The target was a thioredoxin domain-containing protein from Oceanospirillales, possibly a single domain of a longer chain. Its site was a largely helical surface where aromatic side chains lay among charged ones, and the binder was a nanobody of 116 residues. All structures and changes in binding described here came from a computational model that assessed predicted interfaces, and none was measured.

The target sequence was: MKKMMAAAALLLAMPLTVFGYSFSEGKNYTQLPETFQKSEKPTLTEVYSVYCDHCYKWEQKGMIQSIQNEMIKKKVDFEQAHIAFVANYGDKISKALLAAGKTGEKKAVKDTLFSALHEDKIGDWKSDDQFFATLAKAGLTREEFQKGVSSKDIQKKFKLWEAYEKAVTSTPSFVVNGKYVIKTESLESFEQFYALIDYLLVRP

The starting nanobody was: EVQLQASGGGLVQAGGSLRLSCAASRSISRHDITGWYRQAPGKQRELVASIESVGSTNYPDSVKGRFAISRDNAENTVYLQMNSLKPEDTAVYYCNTFDLSGKDFWGQGTQVTVSS

Residues were numbered sequentially along each chain, not by an antibody scheme. The site spanned the target's Lys57 to Lys74 and Thr184 to Asp198, and included the aromatics Trp58, Phe190 and Tyr194. Each candidate carried one or more swaps in the nanobody and was compared with the baseline, the best design up to that point.

The first candidate combined S50T, E52Q and S53T in CDR2 with S101P in CDR3, and it ranked worse than the starting design. The binder's Glu52 had hydrogen-bonded to the target's Tyr194, albeit near the like charge of Glu70, and Ser53 had rested against the target's Phe190. Ser50 and Ser101 had made only marginal contact. The candidate could not be placed with confidence, so no individual swap could be blamed.

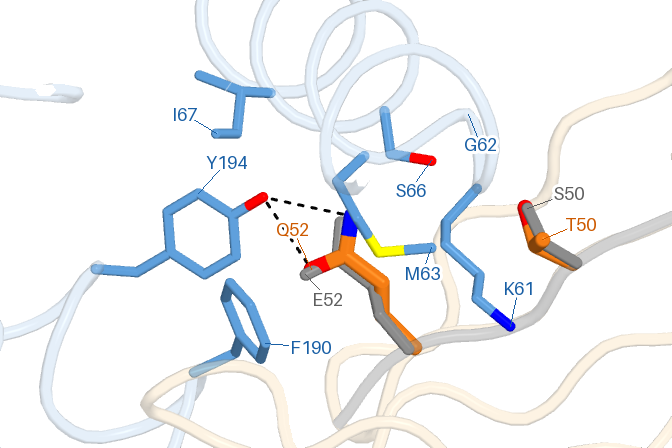
Swaps E52Q and S50T are shown near the target's Lys61, Ser66 and Tyr194, with old side chains gray, new ones orange and target residues blue. Only one of the repeated predictions is pictured each time, with dashes for its possible hydrogen bonds; some don't hold up in repeat predictions, and the text doesn't count them.

With D99S in CDR3, predicted affinity increased, and this candidate became the baseline. Asp99 had only grazed the target's Phe190, and serine made no lasting contact. The neighboring binder residue Phe98 shifted from the target's Phe190 to Met63, while the binder's Gly102 lost a backbone hydrogen bond to Lys57. These contacts did not explain the gain, although removing a charge beside a nonpolar patch may have helped.

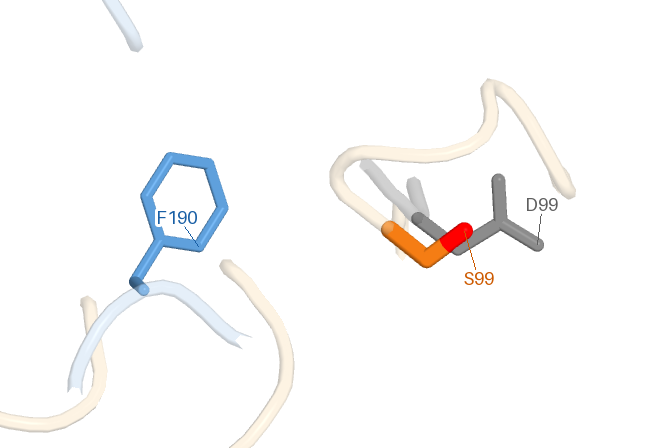
Swap D99S is shown beside the target's Phe190.

The next candidate carried H31S in CDR1, V54R and S56N in CDR2, and L100I in CDR3. It was strongly favored by the calculation, and all four swaps were carried forward. Where His31 had no stable contact, Ser31 formed a main-chain hydrogen bond with the target's Phe190, and the adjacent Arg30 formed another with the target's Glu191. Arg54 kept valine's packing on the target's Glu70 and Tyr194 and added salt bridges to Glu70, Glu191 and Asp198, despite the nearby positive charge of Lys74. Asn56 hydrogen-bonded to the target's Glu70 and Lys73, which serine had only brushed. Ile100 retained leucine's contacts with the target's Trp58, Ser189 and Phe190 and also reached Leu187, Glu188 and Phe193. Charge pairing and nonpolar fit both seemed improved, but the credit could not be divided among the swaps.

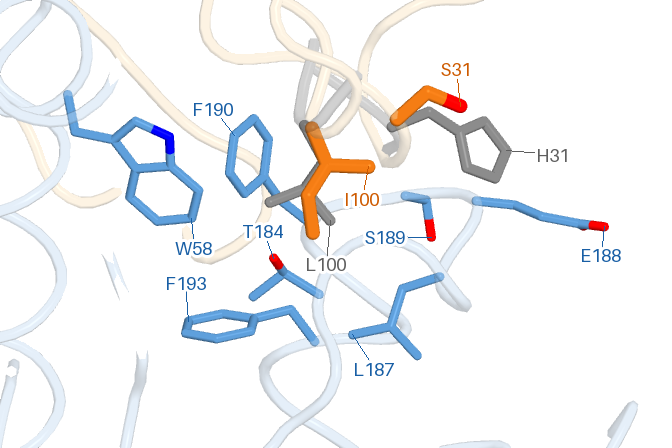
Swaps L100I and H31S are shown with the target's Trp58, Leu187, Ser189, Phe190 and Phe193.

Predicted binding was stronger after S101H in CDR3, which joined the baseline. Serine had made no consistent contact, whereas histidine hydrogen-bonded to the backbone of the target's Leu187, probably because its longer side chain could span the gap. The binder's Ser53 also gained a hydrogen bond to the target's Glu191, though Ser50 lost one to the backbone of Lys61.

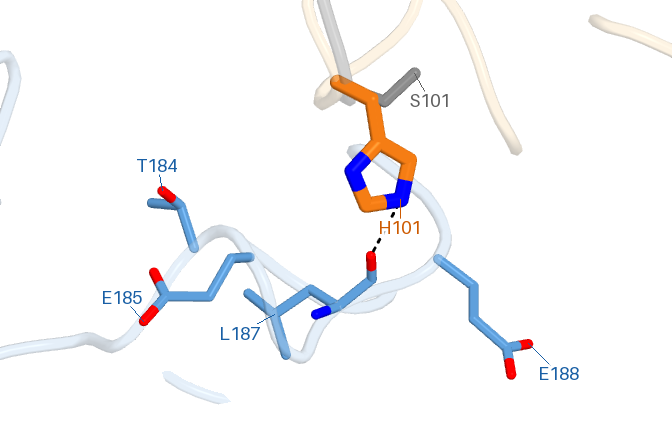
Swap S101H is shown near the target's Thr184, Leu187 and Glu188.

The CDR1 swap S31N was disfavored by the calculation. Serine's main-chain hydrogen bond to the target's Phe190 gave way to a glancing contact, and the binder's Arg30 lost both its bond and its packing with Glu191. The larger side chain may have kept the two backbones apart.

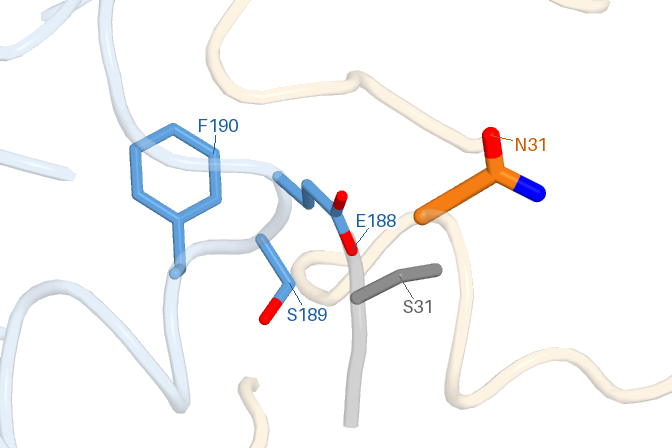
Swap S31N is shown with the target's Glu188, Ser189 and Phe190.

A candidate with N56R in CDR2 was expected to be a much weaker binder. Asparagine had lain against the target's Ser66 and Asn69 while hydrogen-bonding to Glu70 and Lys73. Arginine made a salt bridge to Glu70 and packed on Tyr194, but gave up the other partners, and the binder's Arg30 came away from Glu191. An amide can both donate and accept hydrogen bonds, which probably suited adjacent acidic and basic residues better than a long cation did.

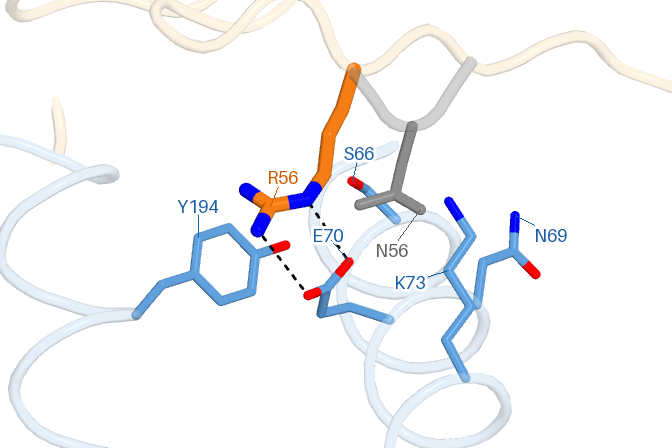
Swap N56R is shown among the target's Ser66, Asn69, Glu70, Lys73 and Tyr194.

When I33L, R54Y, N56E and S99R were introduced together across the three CDRs, predicted affinity decreased sharply. No reliable arrangement of the complex emerged. The binder's Ile33 had packed on the target's Lys61, Gly62 and Met63, while Ser99 had scarcely touched Phe190. Tyrosine could not reproduce the salt bridges of Arg54, and glutamate at 56 would have faced the target's acidic Glu70. Both were plausible costs, though neither was isolated.

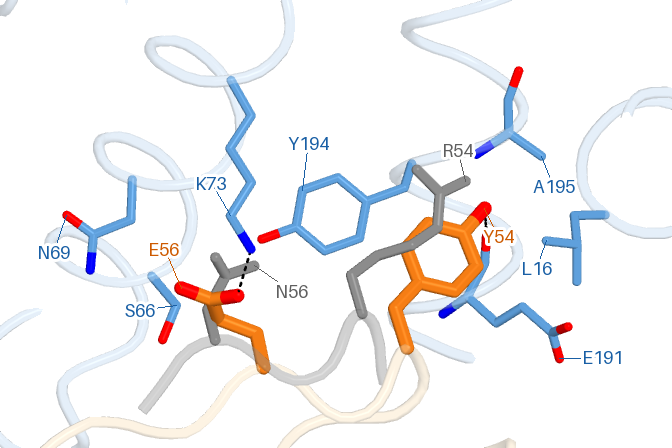
Swaps R54Y and N56E are shown near the target's Ser66, Lys73, Glu191 and Tyr194.

The candidate bearing S53K in CDR2 ranked far worse. Serine had hydrogen-bonded to the target's Glu191, whereas lysine hardly met that residue despite its complementary charge. In CDR1, Arg30 and Ser31 lost their main-chain bonds, and Asp32 moved against the target's Ser189 and Phe190. This suggested that the long side chain had displaced the neighboring loop.

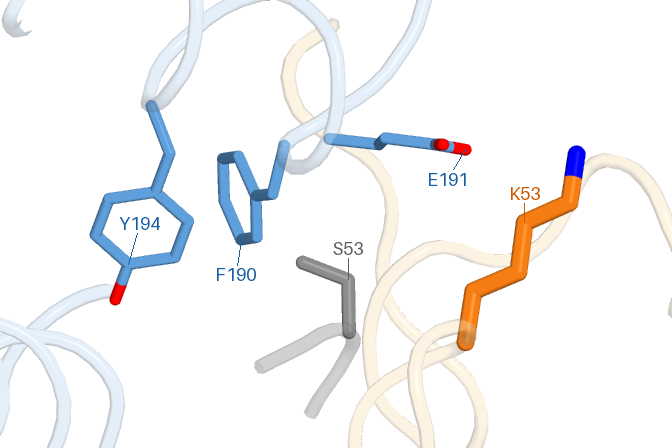
Swap S53K is shown with the target's Phe190, Glu191 and Tyr194.

F98R in CDR3 made predicted binding much weaker. The phenyl ring had sat among the target's Lys57, Trp58, Lys61 and Phe190, and the arginine variant had no dependable pose. Aromatic rings and the aliphatic stems of lysines suit a hydrophobic partner, so arginine probably sacrificed packing while bringing positive charge close to the lysines.

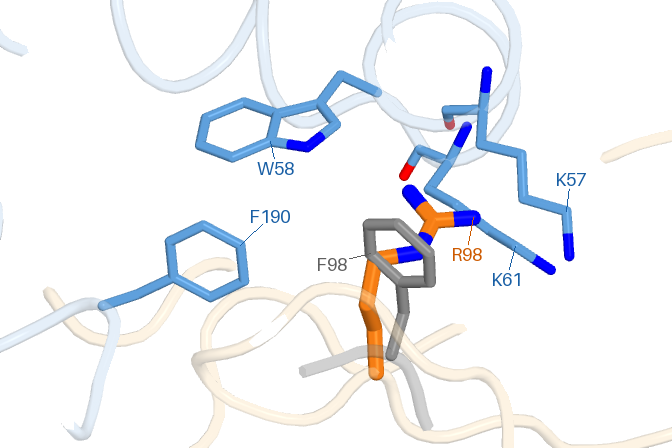
Swap F98R is laid onto the earlier design's pose, beside the target's Lys57, Trp58, Lys61 and Phe190.

After D32Y in CDR1, predicted affinity was essentially unchanged, and the swap was not retained. Tyrosine, like aspartate, only skimmed the target's Phe190, although the binder's Ile33 gained packing there. The side chain at 32 appeared to contribute little to the interface.

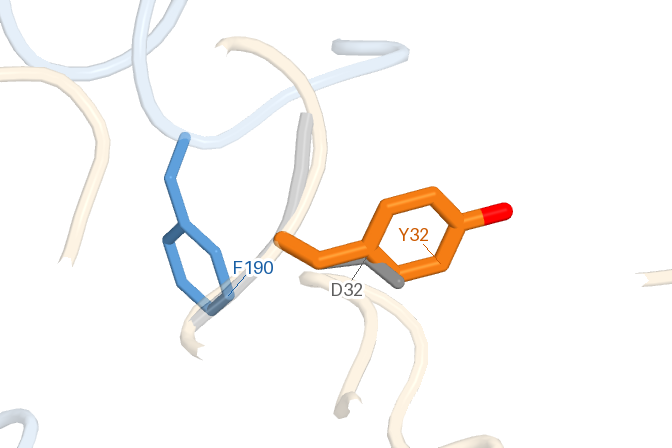
Swap D32Y is shown beside the target's Phe190.

The calculation strongly disfavored D104G in CDR3. Aspartate had formed salt bridges with the target's Lys57 and Lys61, and with glycine the binder's placement became uncertain. The lost charge pairing was the likeliest cause, though glycine may also have loosened the loop.

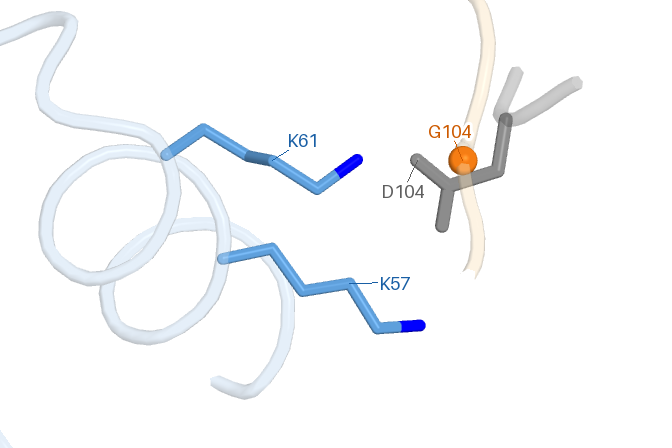
Swap D104G is shown with the target's Lys57 and Lys61.

Another candidate brought together D32I in CDR1, S53W and N58Q in CDR2, and I100Y in CDR3, and it ranked far worse. The baseline's Asp32 had been peripheral, but Ser53 had bonded to the target's Glu191, Asn58 had packed on Gln65, and Ile100 had nestled between Trp58 and the Leu187 to Phe193 stretch. Large rings at 53 and 100 may have crowded these positions, but without a trustworthy pose the cause stayed unresolved.

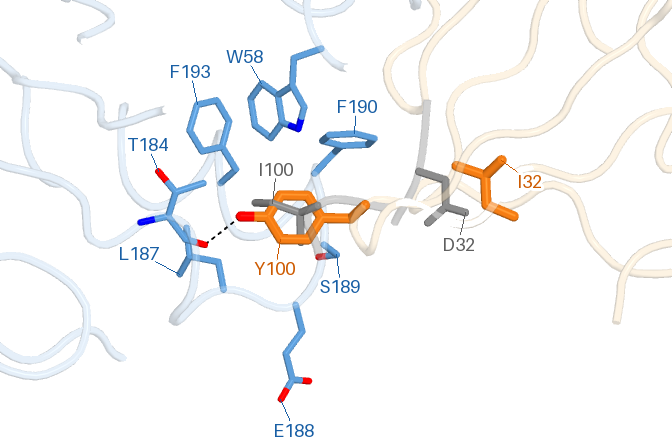
Swaps I100Y and D32I are shown near the target's Trp58, Leu187, Phe190 and Phe193.

Combining S31L in CDR1, N56L and N58S in CDR2, and D104Y in CDR3 lowered predicted affinity greatly. This candidate also lacked a confident placement. Leucine could not supply Asn56's hydrogen bonds to the target's Glu70 and Lys73, nor tyrosine the salt bridges of Asp104. Ser31's main-chain bond to the target's Phe190 and Asn58's packing on Gln65 were at risk too, and the separate effects could not be distinguished.

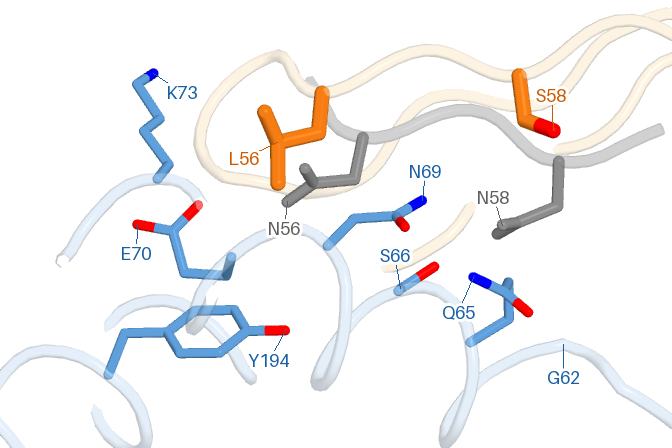
Swaps N56L and N58S are shown near the target's Gln65, Ser66, Glu70 and Lys73.

With S53H in CDR2, the nanobody was expected to be a weaker binder. Histidine still packed on the target's Glu191 but lacked serine's hydrogen bond, and the binder's Arg54 lost its salt bridge to the same glutamate. As with lysine, a larger residue here seemed to disturb its neighbors' contacts.

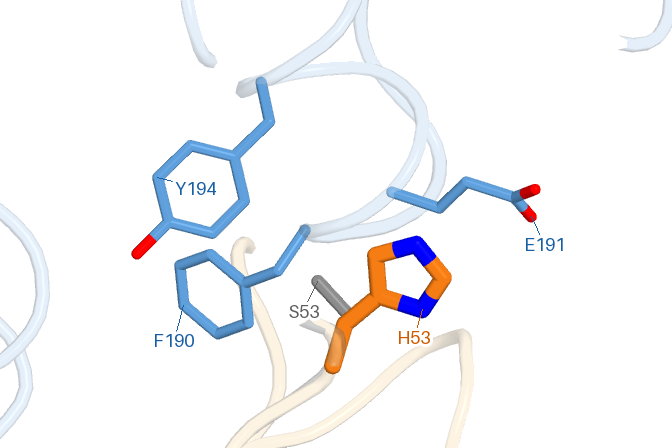
Swap S53H is shown with the target's Phe190, Glu191 and Tyr194.

Predicted binding was far weaker for N56P in CDR2. Proline made only slight contact with the target's Glu70 and had no polar side chain to replace asparagine's bonds to Glu70 and Lys73. The binder's Arg30 and Ser31 also lost their main-chain bonds, while its framework residues Tyr37 and Gln44 met the target's Lys61 and Glu119, suggesting that the whole nanobody had shifted.

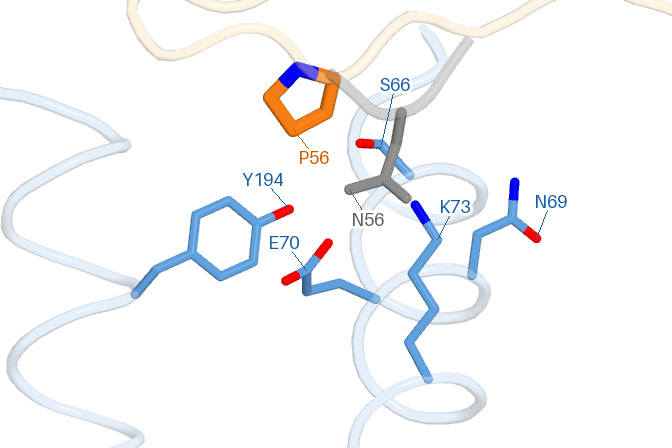
Swap N56P is shown among the target's Ser66, Asn69, Glu70 and Lys73.

The CDR1 swap S31A ranked worse than the baseline. Alanine preserved the main-chain hydrogen bond to the target's Phe190, so the contacts did not account for the decline. Small size alone was evidently insufficient, and serine's hydroxyl may have helped to shape the loop.

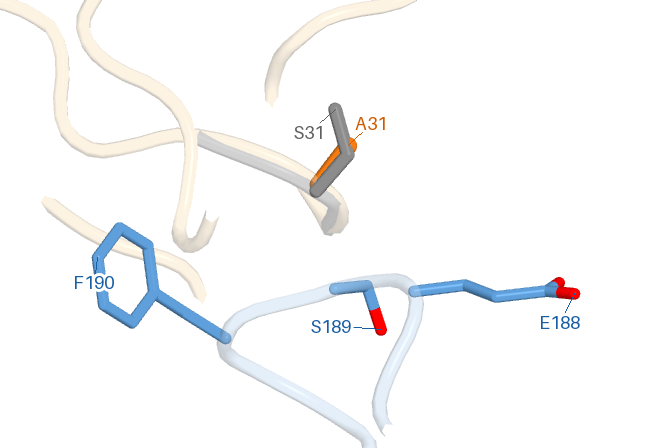
Swap S31A is shown with the target's Glu188, Ser189 and Phe190.

The best design overall was therefore the baseline established by S101H, which also carried H31S, V54R, S56N, D99S and L100I. It ranked far better than the starting nanobody, and its interface was predicted with confidence.

Its sequence was: EVQLQASGGGLVQAGGSLRLSCAASRSISRSDITGWYRQAPGKQRELVASIESRGNTNYPDSVKGRFAISRDNAENTVYLQMNSLKPEDTAVYYCNTFSIHGKDFWGQGTQVTVSS

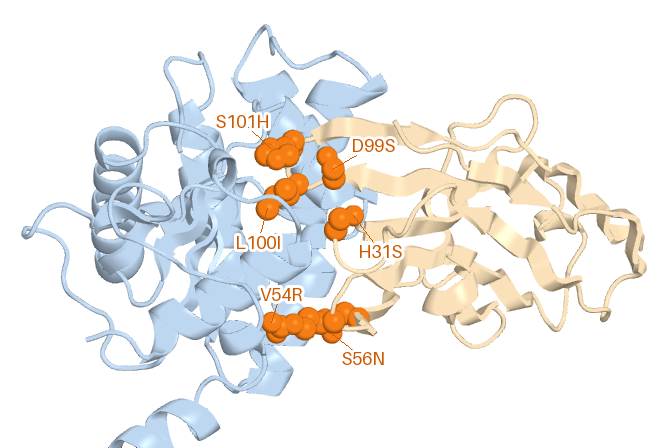
The whole final complex is shown with the target pale blue, the binder pale orange and the side chains that differ from the start as orange spheres.

Taken together, the predictions favored a hydrophobic center bordered by well-matched polar groups. In CDR3, this meant an aromatic residue at 98 and an aliphatic one at 100 against the target's Trp58 and Phe190, histidine at 101 reaching the Leu187 backbone, and an acid at 104 for Lys57 and Lys61. In CDR2, it meant a small hydroxyl at 53 for the target's Glu191, an amide at 56 for Glu70 and Lys73, and arginine at 54 for the acidic cluster of Glu70, Glu191 and Asp198. The swaps to Arg54 and Ile100, however, were never tested alone. In CDR1, serine was preferred at 31, where the loop paired with the target's backbone, while position 32 tolerated tyrosine without benefit.

The calculation disfavored larger side chains at binder positions 31 and 53, alanine at 31, arginine or proline at 56, arginine at 98 and loss of the acid at 104, and it preferred serine to aspartate at 99. A complementary charge was not favored where it came at the expense of the surrounding hydrogen bonds.